# Mutating a minibinder against an XRE-family regulator

A methionine juts from a helix of the target, offering a flexible, greasy side chain amid polar and charged neighbors. The target is a transcriptional regulator with an XRE-family helix-turn-helix domain from Novispirillum itersonii, and its partner here is a 90-residue minibinder.

Target sequence: MPPAPPRNRIRLLREAQGWTQRDLAARLGCTGMTVCRYEQDDDRLYPSLIRQLAEIFACPPAEVVGFDPAPHSEGGTESSADVDKALLEQALRTAHDWLNRQNRPVDIADWAALAATLYRSSPR

Starting binder: SGESIGEFVLRMILLKNSPELKAKSLQEKIEILAREIEKRAAEDEENRDDLLEAAKMIREAKTEEELDRAFYIFVSFFKEQLPDFFRRAQ

Modelled complex:
Amino acid sequence: MPPAPPRNRIRLLREAQGWTQRDLAARLGCTGMTVCRYEQDDDRLYPSLIRQLAEIFACPPAEVVGFDPAPHSEGGTESSADVDKALLEQALRTAHDWLNRQNRPVDIADWAALAATLYRSSPR
Amino acid sequence: SGESIGEFVLRMILLKNSPELKAKSLQEKIEILAREIEKRAAEDEENRDDLLEAAKMIREAKTEEELDRAFYIFVSFFKEQLPDFFRRAQ
């Protein structure tokens, strides 16, 4: 089950720079995996990290944490009111193709688990 | 040919969702998943630091929800790093 969408804008700010998670990680002195964690979990952010990110992105700390009195359609978009059909088809196809190569009958539960995980783990 | 990082991640998704693993305790799930990731890290210099961090996050989990979150971060990271992840690995 995926976590609730984060409020912070770290991913958006990073993508605006054209950086991978590993690129931002190098500036922070951590791993790309750790950056991925920060992007998805507001509870992992702490004041010195937020100040460092604000300096890296040349923006106010409030922008890093996502202080925004008007939501950016977050409820509708974050609640998946609009399913990304292309991404879902790609996840289903990827999972099915890989399972077919495993030299055993495709188990529908495995297919569903793979496709759902691939779809839900995609950044937005 | 050998297992790509993308194929490894797919295999880990199947492992985590397998009936065998679902029947295990939280600590057993953590150990099995983290050890597989650490084993891959030993053979995968390019991804070693990120894989070791993923295993660390999994070992830090105290609840099923924390384990699920750590695992989804592991999958999410590698999906983002591999733009051709959704294409057939050939």

That methionine is Met33, which the binder meets with helices 4 and 5. Binder helix 1 lies against another patch, formed by the target's Trp98, Leu114 and Leu118.

Every structure and every change in binding here is computed, not measured. A script picks the mutations, and each mutant is built on and compared with the best design so far, the incumbent.

## M57W/V75M

M57W/V75M gets a predicted call of worse. On binder helix 4, Trp57 keeps methionine's contacts with the target's Met33 and Arg37 and adds Thr34. On helix 5, however, Met75 loses valine's packing against target Thr117 and Ser121. The binder shifts and helix 1 loses contacts, so one or both larger side chains may fit poorly.

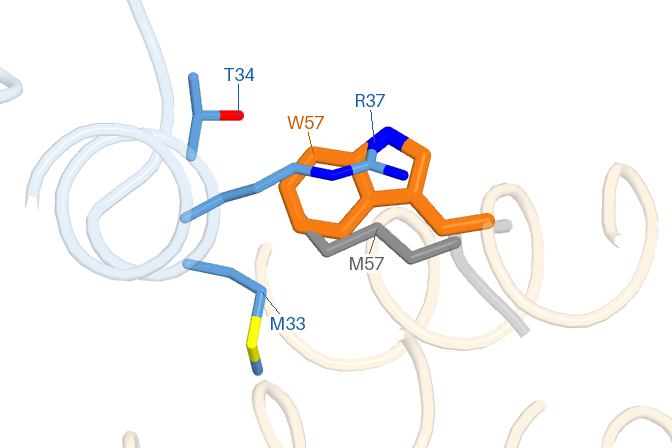
M57W beside target Met33, Thr34 and Arg37, with the old side chain gray, the new one orange and target residues blue. The close-ups each come from a single predicted structure, whose polar contacts are dashed; some don't hold up in repeat predictions, and the text doesn't count them.

## L10F/N17D

In terms of binding the target, L10F/N17D presumably makes the binder far inferior to the incumbent. In helix 1, Leu10 nestles against the target's Trp98, Leu114 and Leu118, and Asn17 against its Ala113. Neither replacement holds a steady contact, and the binder moves. The ring may be too bulky, or the new charge unwelcome near target Asp110.

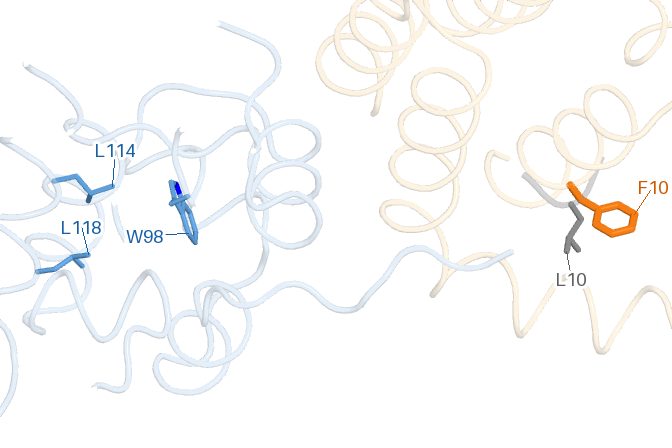
L10F with target Trp98, Leu114 and Leu118.

## Q81L

Q81L leaves the binder's predicted hold on the target tighter. Gln81, on helix 5, only grazes the target's Thr20, Gln21 and Arg22, whereas leucine settles against Arg22. Arginine has a hydrocarbon stretch beneath its charged tip, which plausibly suits a nonpolar neighbor. This mutant becomes the incumbent.

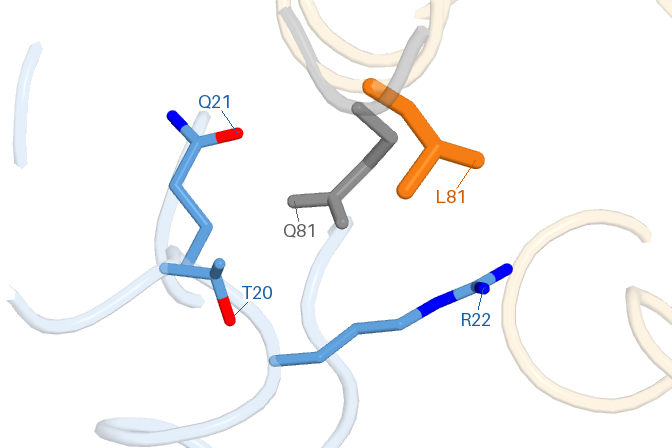
Q81L with target Thr20, Gln21 and Arg22.

## M57E/E80D

For M57E/E80D, the computed call is worse. Glu57 gains salt bridges to the target's Arg37 and Arg44 but gives up Met33. On helix 5, Glu80 pairs with target Arg11 and Arg14 and hydrogen-bonds to Gln21, while the shorter aspartate reaches only Arg11. The binder shifts and helix 1 loses packing, costs that the new salt bridges apparently cannot cover.

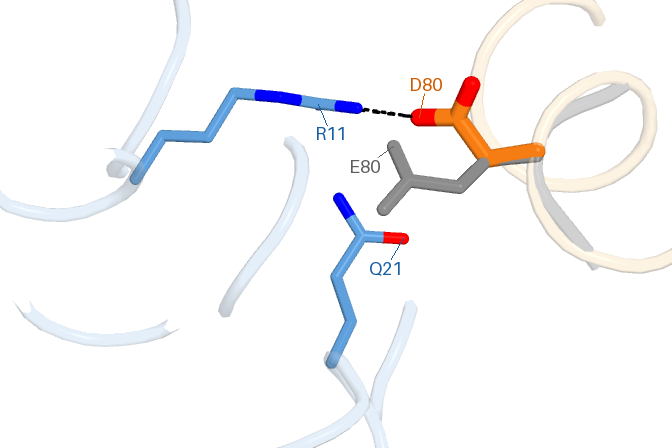
E80D with target Arg11 and Gln21, the old binder laid onto the new pose.

## I37L/L82N

I37L/L82N is predicted to make the binder superior to the incumbent, and both mutations are carried forward. Neither position 37, in binder helix 3, nor position 82, in a loop, touches the target steadily before or after. Binder Arg69 even loses a hydrogen bond to the backbone of target Gln40. The contacts do not explain this gain.

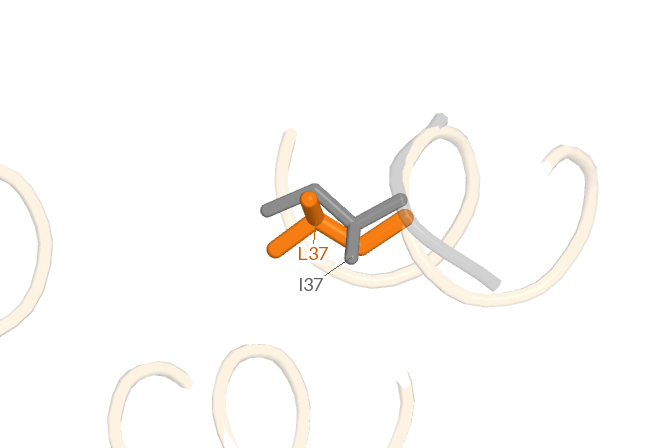
I37L, with no target residue close enough to draw.

## L10V/A54W

L10V/A54W leaves the modelled hold far looser. Valine still meets the target's Trp98 and Leu114 but falls short of Leu118, and binder Ile13 and Leu14 lose contacts too. On helix 4, Ala54 sits snugly against target Met33, which tryptophan only brushes. Both patches are disturbed, so either mutation could be responsible.

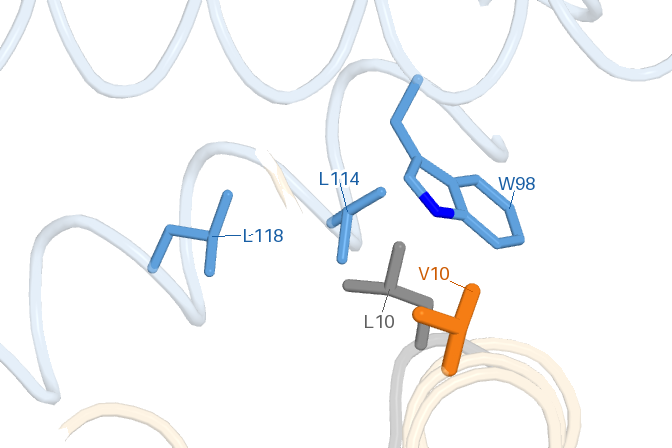
L10V with target Trp98, Leu114 and Leu118.

## L10A/R69K

The prediction for L10A/R69K is worse. Alanine keeps the target's Trp98 but reaches neither Leu114 nor Leu118. On helix 5, Arg69 has only glancing contact with target Pro3 and Asp41, and lysine has nothing steady. Lost hydrophobic packing is the likelier cause, though the pair cannot be separated.

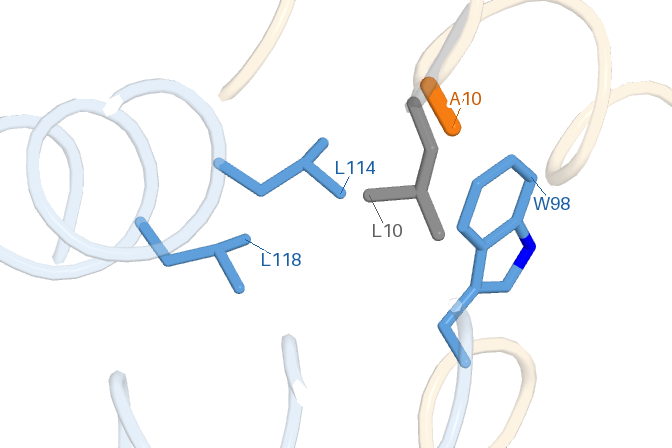
L10A with target Trp98, Leu114 and Leu118.

## N17L

As a partner for the target, the N17L mutant is expected to be inferior to the incumbent. Leucine loses asparagine's contact with target Ala113, the binder shifts, and its Leu10 comes away from the hydrophobic patch. Aspartate also lost Ala113, so this spot may prefer a compact, neutral, polar side chain.

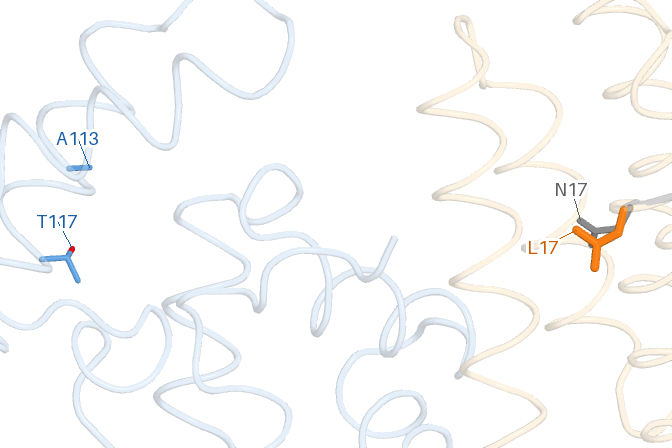
N17L with target Ala113 and Thr117.

## D49N

D49N leaves the predicted hold about as it was, and the incumbent stays. Aspartate and asparagine alike just skim the target's Thr31 from helix 4. The charge has no salt bridge to lose at this interface, which probably makes it dispensable.

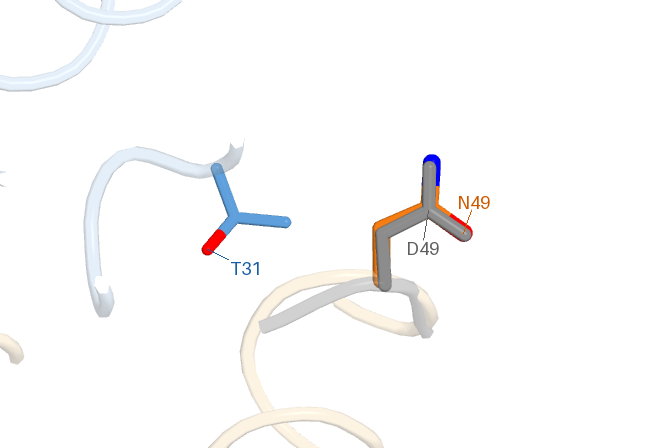
D49N with target Thr31.

## L10N/N47Y

L10N/N47Y draws a computed call of far worse. Polar Asn10 makes no steady contact with the hydrophobic patch, and binder Ile13 lets go as the pose changes. In a binder loop, Tyr47 trades asparagine's hydrogen bond to target Arg22 for packing against it. Stripping the patch of its nonpolar partner probably matters, though Tyr47 may contribute.

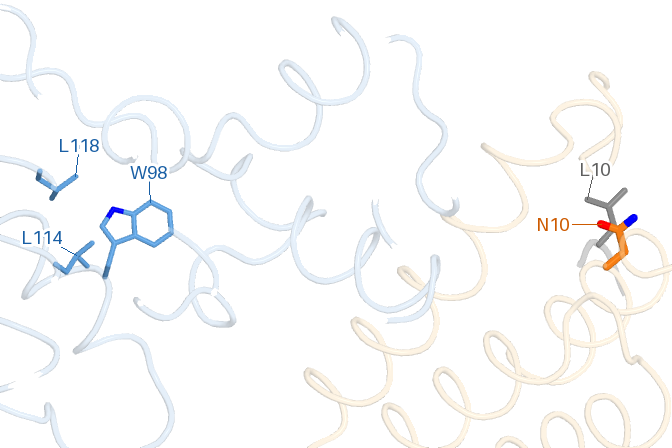
L10N with target Trp98, Leu114 and Leu118.

## I13V/F77W

For binding the target, I13V/F77W presumably makes the design far inferior. Ile13, in helix 1, rests on the target's Leu114, Thr117 and Leu118, and the smaller valine holds none of them steadily. Phe77, in helix 5, fits among target Gln21, Arg22, Gly32, Met33 and Cys36, while tryptophan keeps only Met33 and Cys36. Even conservative swaps can apparently spoil a close fit.

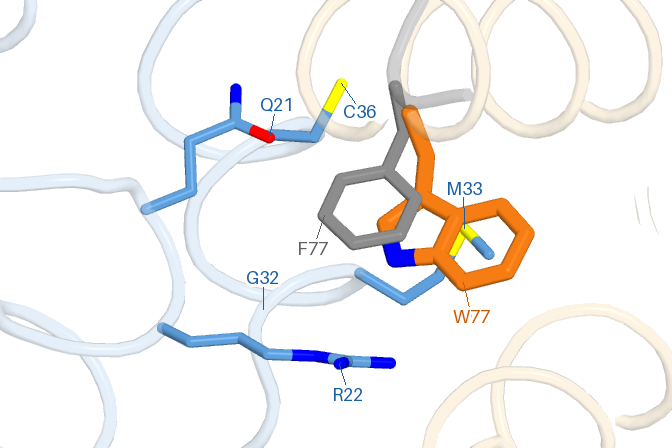
F77W with target Gln21, Arg22, Gly32, Met33 and Cys36.

## F74R/F77H

F74R/F77H leaves the expected hold far looser. The model cannot place this mutant reliably, so its contacts are unknown. In the incumbent, binder Phe74 lies at the edge of target Met33 and Phe77 presses against it. Charged and polar replacements may remove its nonpolar cover or unsettle helix 5 itself.

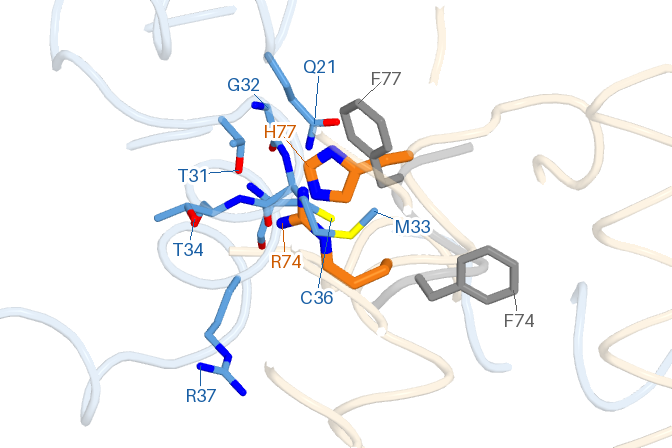
F74R/F77H laid onto the earlier design's pose, with target Gln21, Thr31, Gly32, Met33, Thr34, Cys36 and Arg37.

## D49N/K79L

For D49N/K79L, the predicted call is no real difference, and neither mutation is kept. Asn49 again skims target Thr31. On helix 5, Lys79 leans on target Leu118 and hydrogen-bonds to its backbone and to Ser122. Leucine loses those bonds but packs against Leu118, Ser121 and Ser122. Since D49N alone changes little, this looks like an even trade.

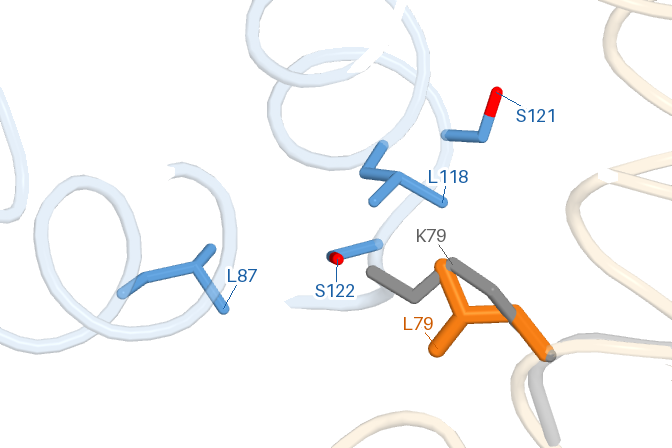
K79L with target Leu87, Leu118, Ser121 and Ser122.

## D50F/E53F

D50F/E53F is computed to make the binder far inferior, with no dependable pose to inspect. In the incumbent's helix 4, Asp50 forms a salt bridge with target Arg22 and hydrogen-bonds to the backbone of Gly32 and Met33. Glu53 lies against target Thr31 and Met33 and hydrogen-bonds to Thr34. Phenylalanine's side chain can make none of these polar bonds, a likely reason for the loss.

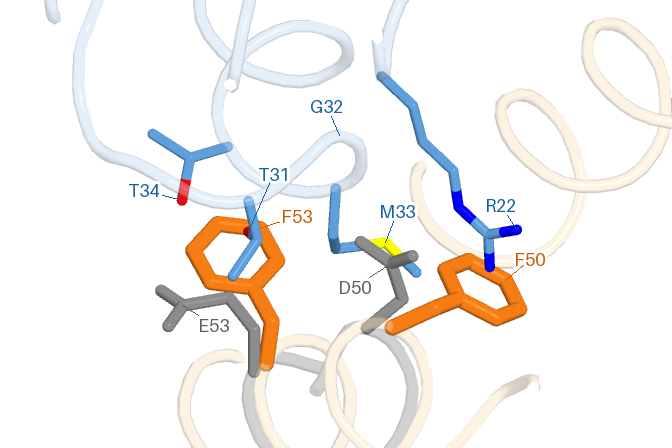
D50F/E53F laid onto the earlier design's pose, with target Arg22, Thr31, Gly32, Met33 and Thr34.

## A70V/K79Q

A70V/K79Q leaves the predicted hold tighter, and this mutant becomes the incumbent. On helix 5, Val70 grazes target Arg37, where alanine has no steady contact. Gln79 hydrogen-bonds to the backbone of target Leu118 and Ser122 and packs against Leu118 and Ser121, combining lysine's bonding with much of leucine's packing. Binder Phe74 also settles onto target Met33, though binder Glu60 loses its salt bridge to Arg37. Either mutation could supply the gain.

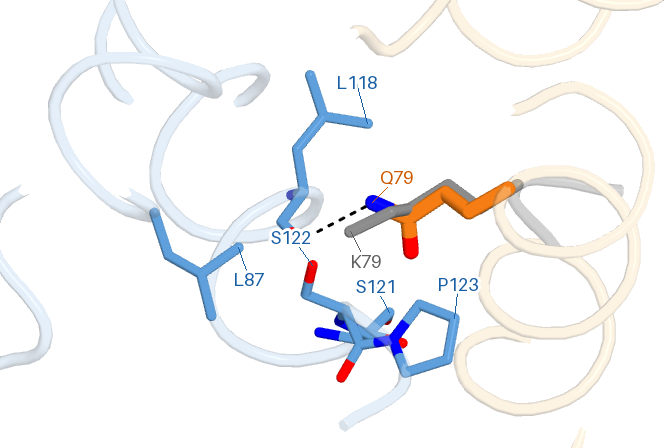
K79Q with target Leu87, Leu118, Ser121, Ser122 and Pro123.

## S76W/F77N

The modelled call on S76W/F77N is far worse. On helix 5, Ser76 hydrogen-bonds to the target's Gln40 and the backbone of Ser121. Tryptophan loses those bonds while spreading across target Arg11, Cys36, Gln40 and Ser121 through Pro123. Asn77 retains only Met33 and Cys36 from phenylalanine's niche. The broad new contact apparently cannot replace the lost bonds and fit.

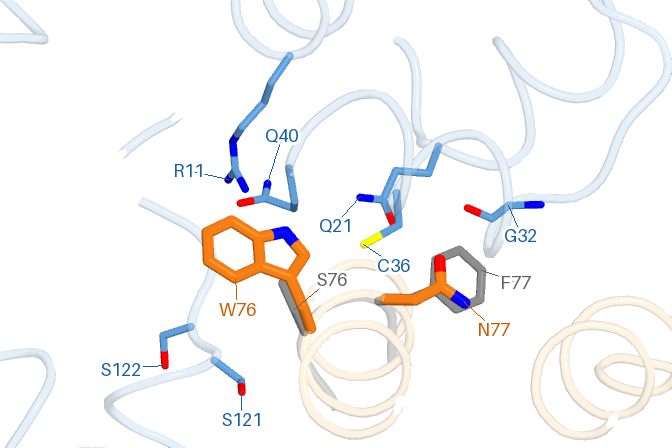
S76W/F77N with target Arg11, Gln21, Gly32, Cys36, Gln40, Ser121 and Ser122.

## What the target wants

The best design carries I37L/A70V/K79Q/Q81L/L82N. It is predicted to bind far better than the start, with a confidently modelled interface.

Final binder: SGESIGEFVLRMILLKNSPELKAKSLQEKIEILARELEKRAAEDEENRDDLLEAAKMIREAKTEEELDRVFYIFVSFFQELNPDFFRRAQ

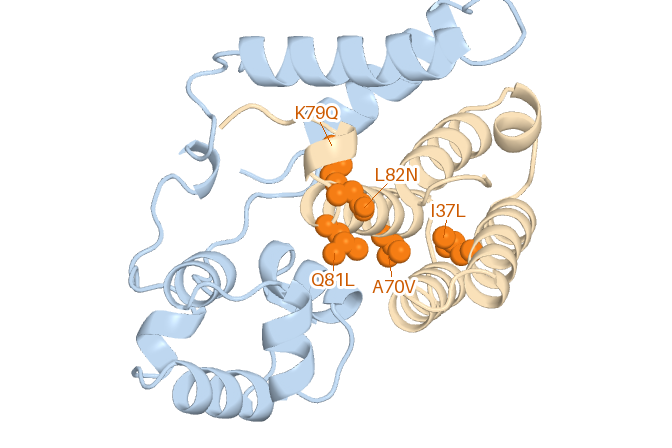
The final complex, with the target pale blue, the binder pale orange and side chains that differ from the start as orange spheres.

The predictions favor medium-sized aliphatic side chains at binder positions 10, 13 and 14, covering the target's Trp98, Leu114 and Leu118, with asparagine at 17. Around target Met33, they favor keeping the binder's Ala54, Met57, Phe74 and Phe77. Every mutant altering Leu10 or Phe77 fares worse, though each carries a second mutation.

The favored polar anchors are binder Asp50 against target Arg22 and the nearby backbone, a small hydrogen-bonding Ser76, and a Glu80 long enough to reach target Arg11 and Arg14. At the margins, the predictions favor leucine at 81, the only gain isolated to a single mutation, and glutamine at 79 together with valine at 70. The charges at 49 and 79 appear optional.

They disfavor shrinking the hydrophobic anchors or making them polar, forcing large rings into snug positions, and replacing polar anchors with greasy bulk.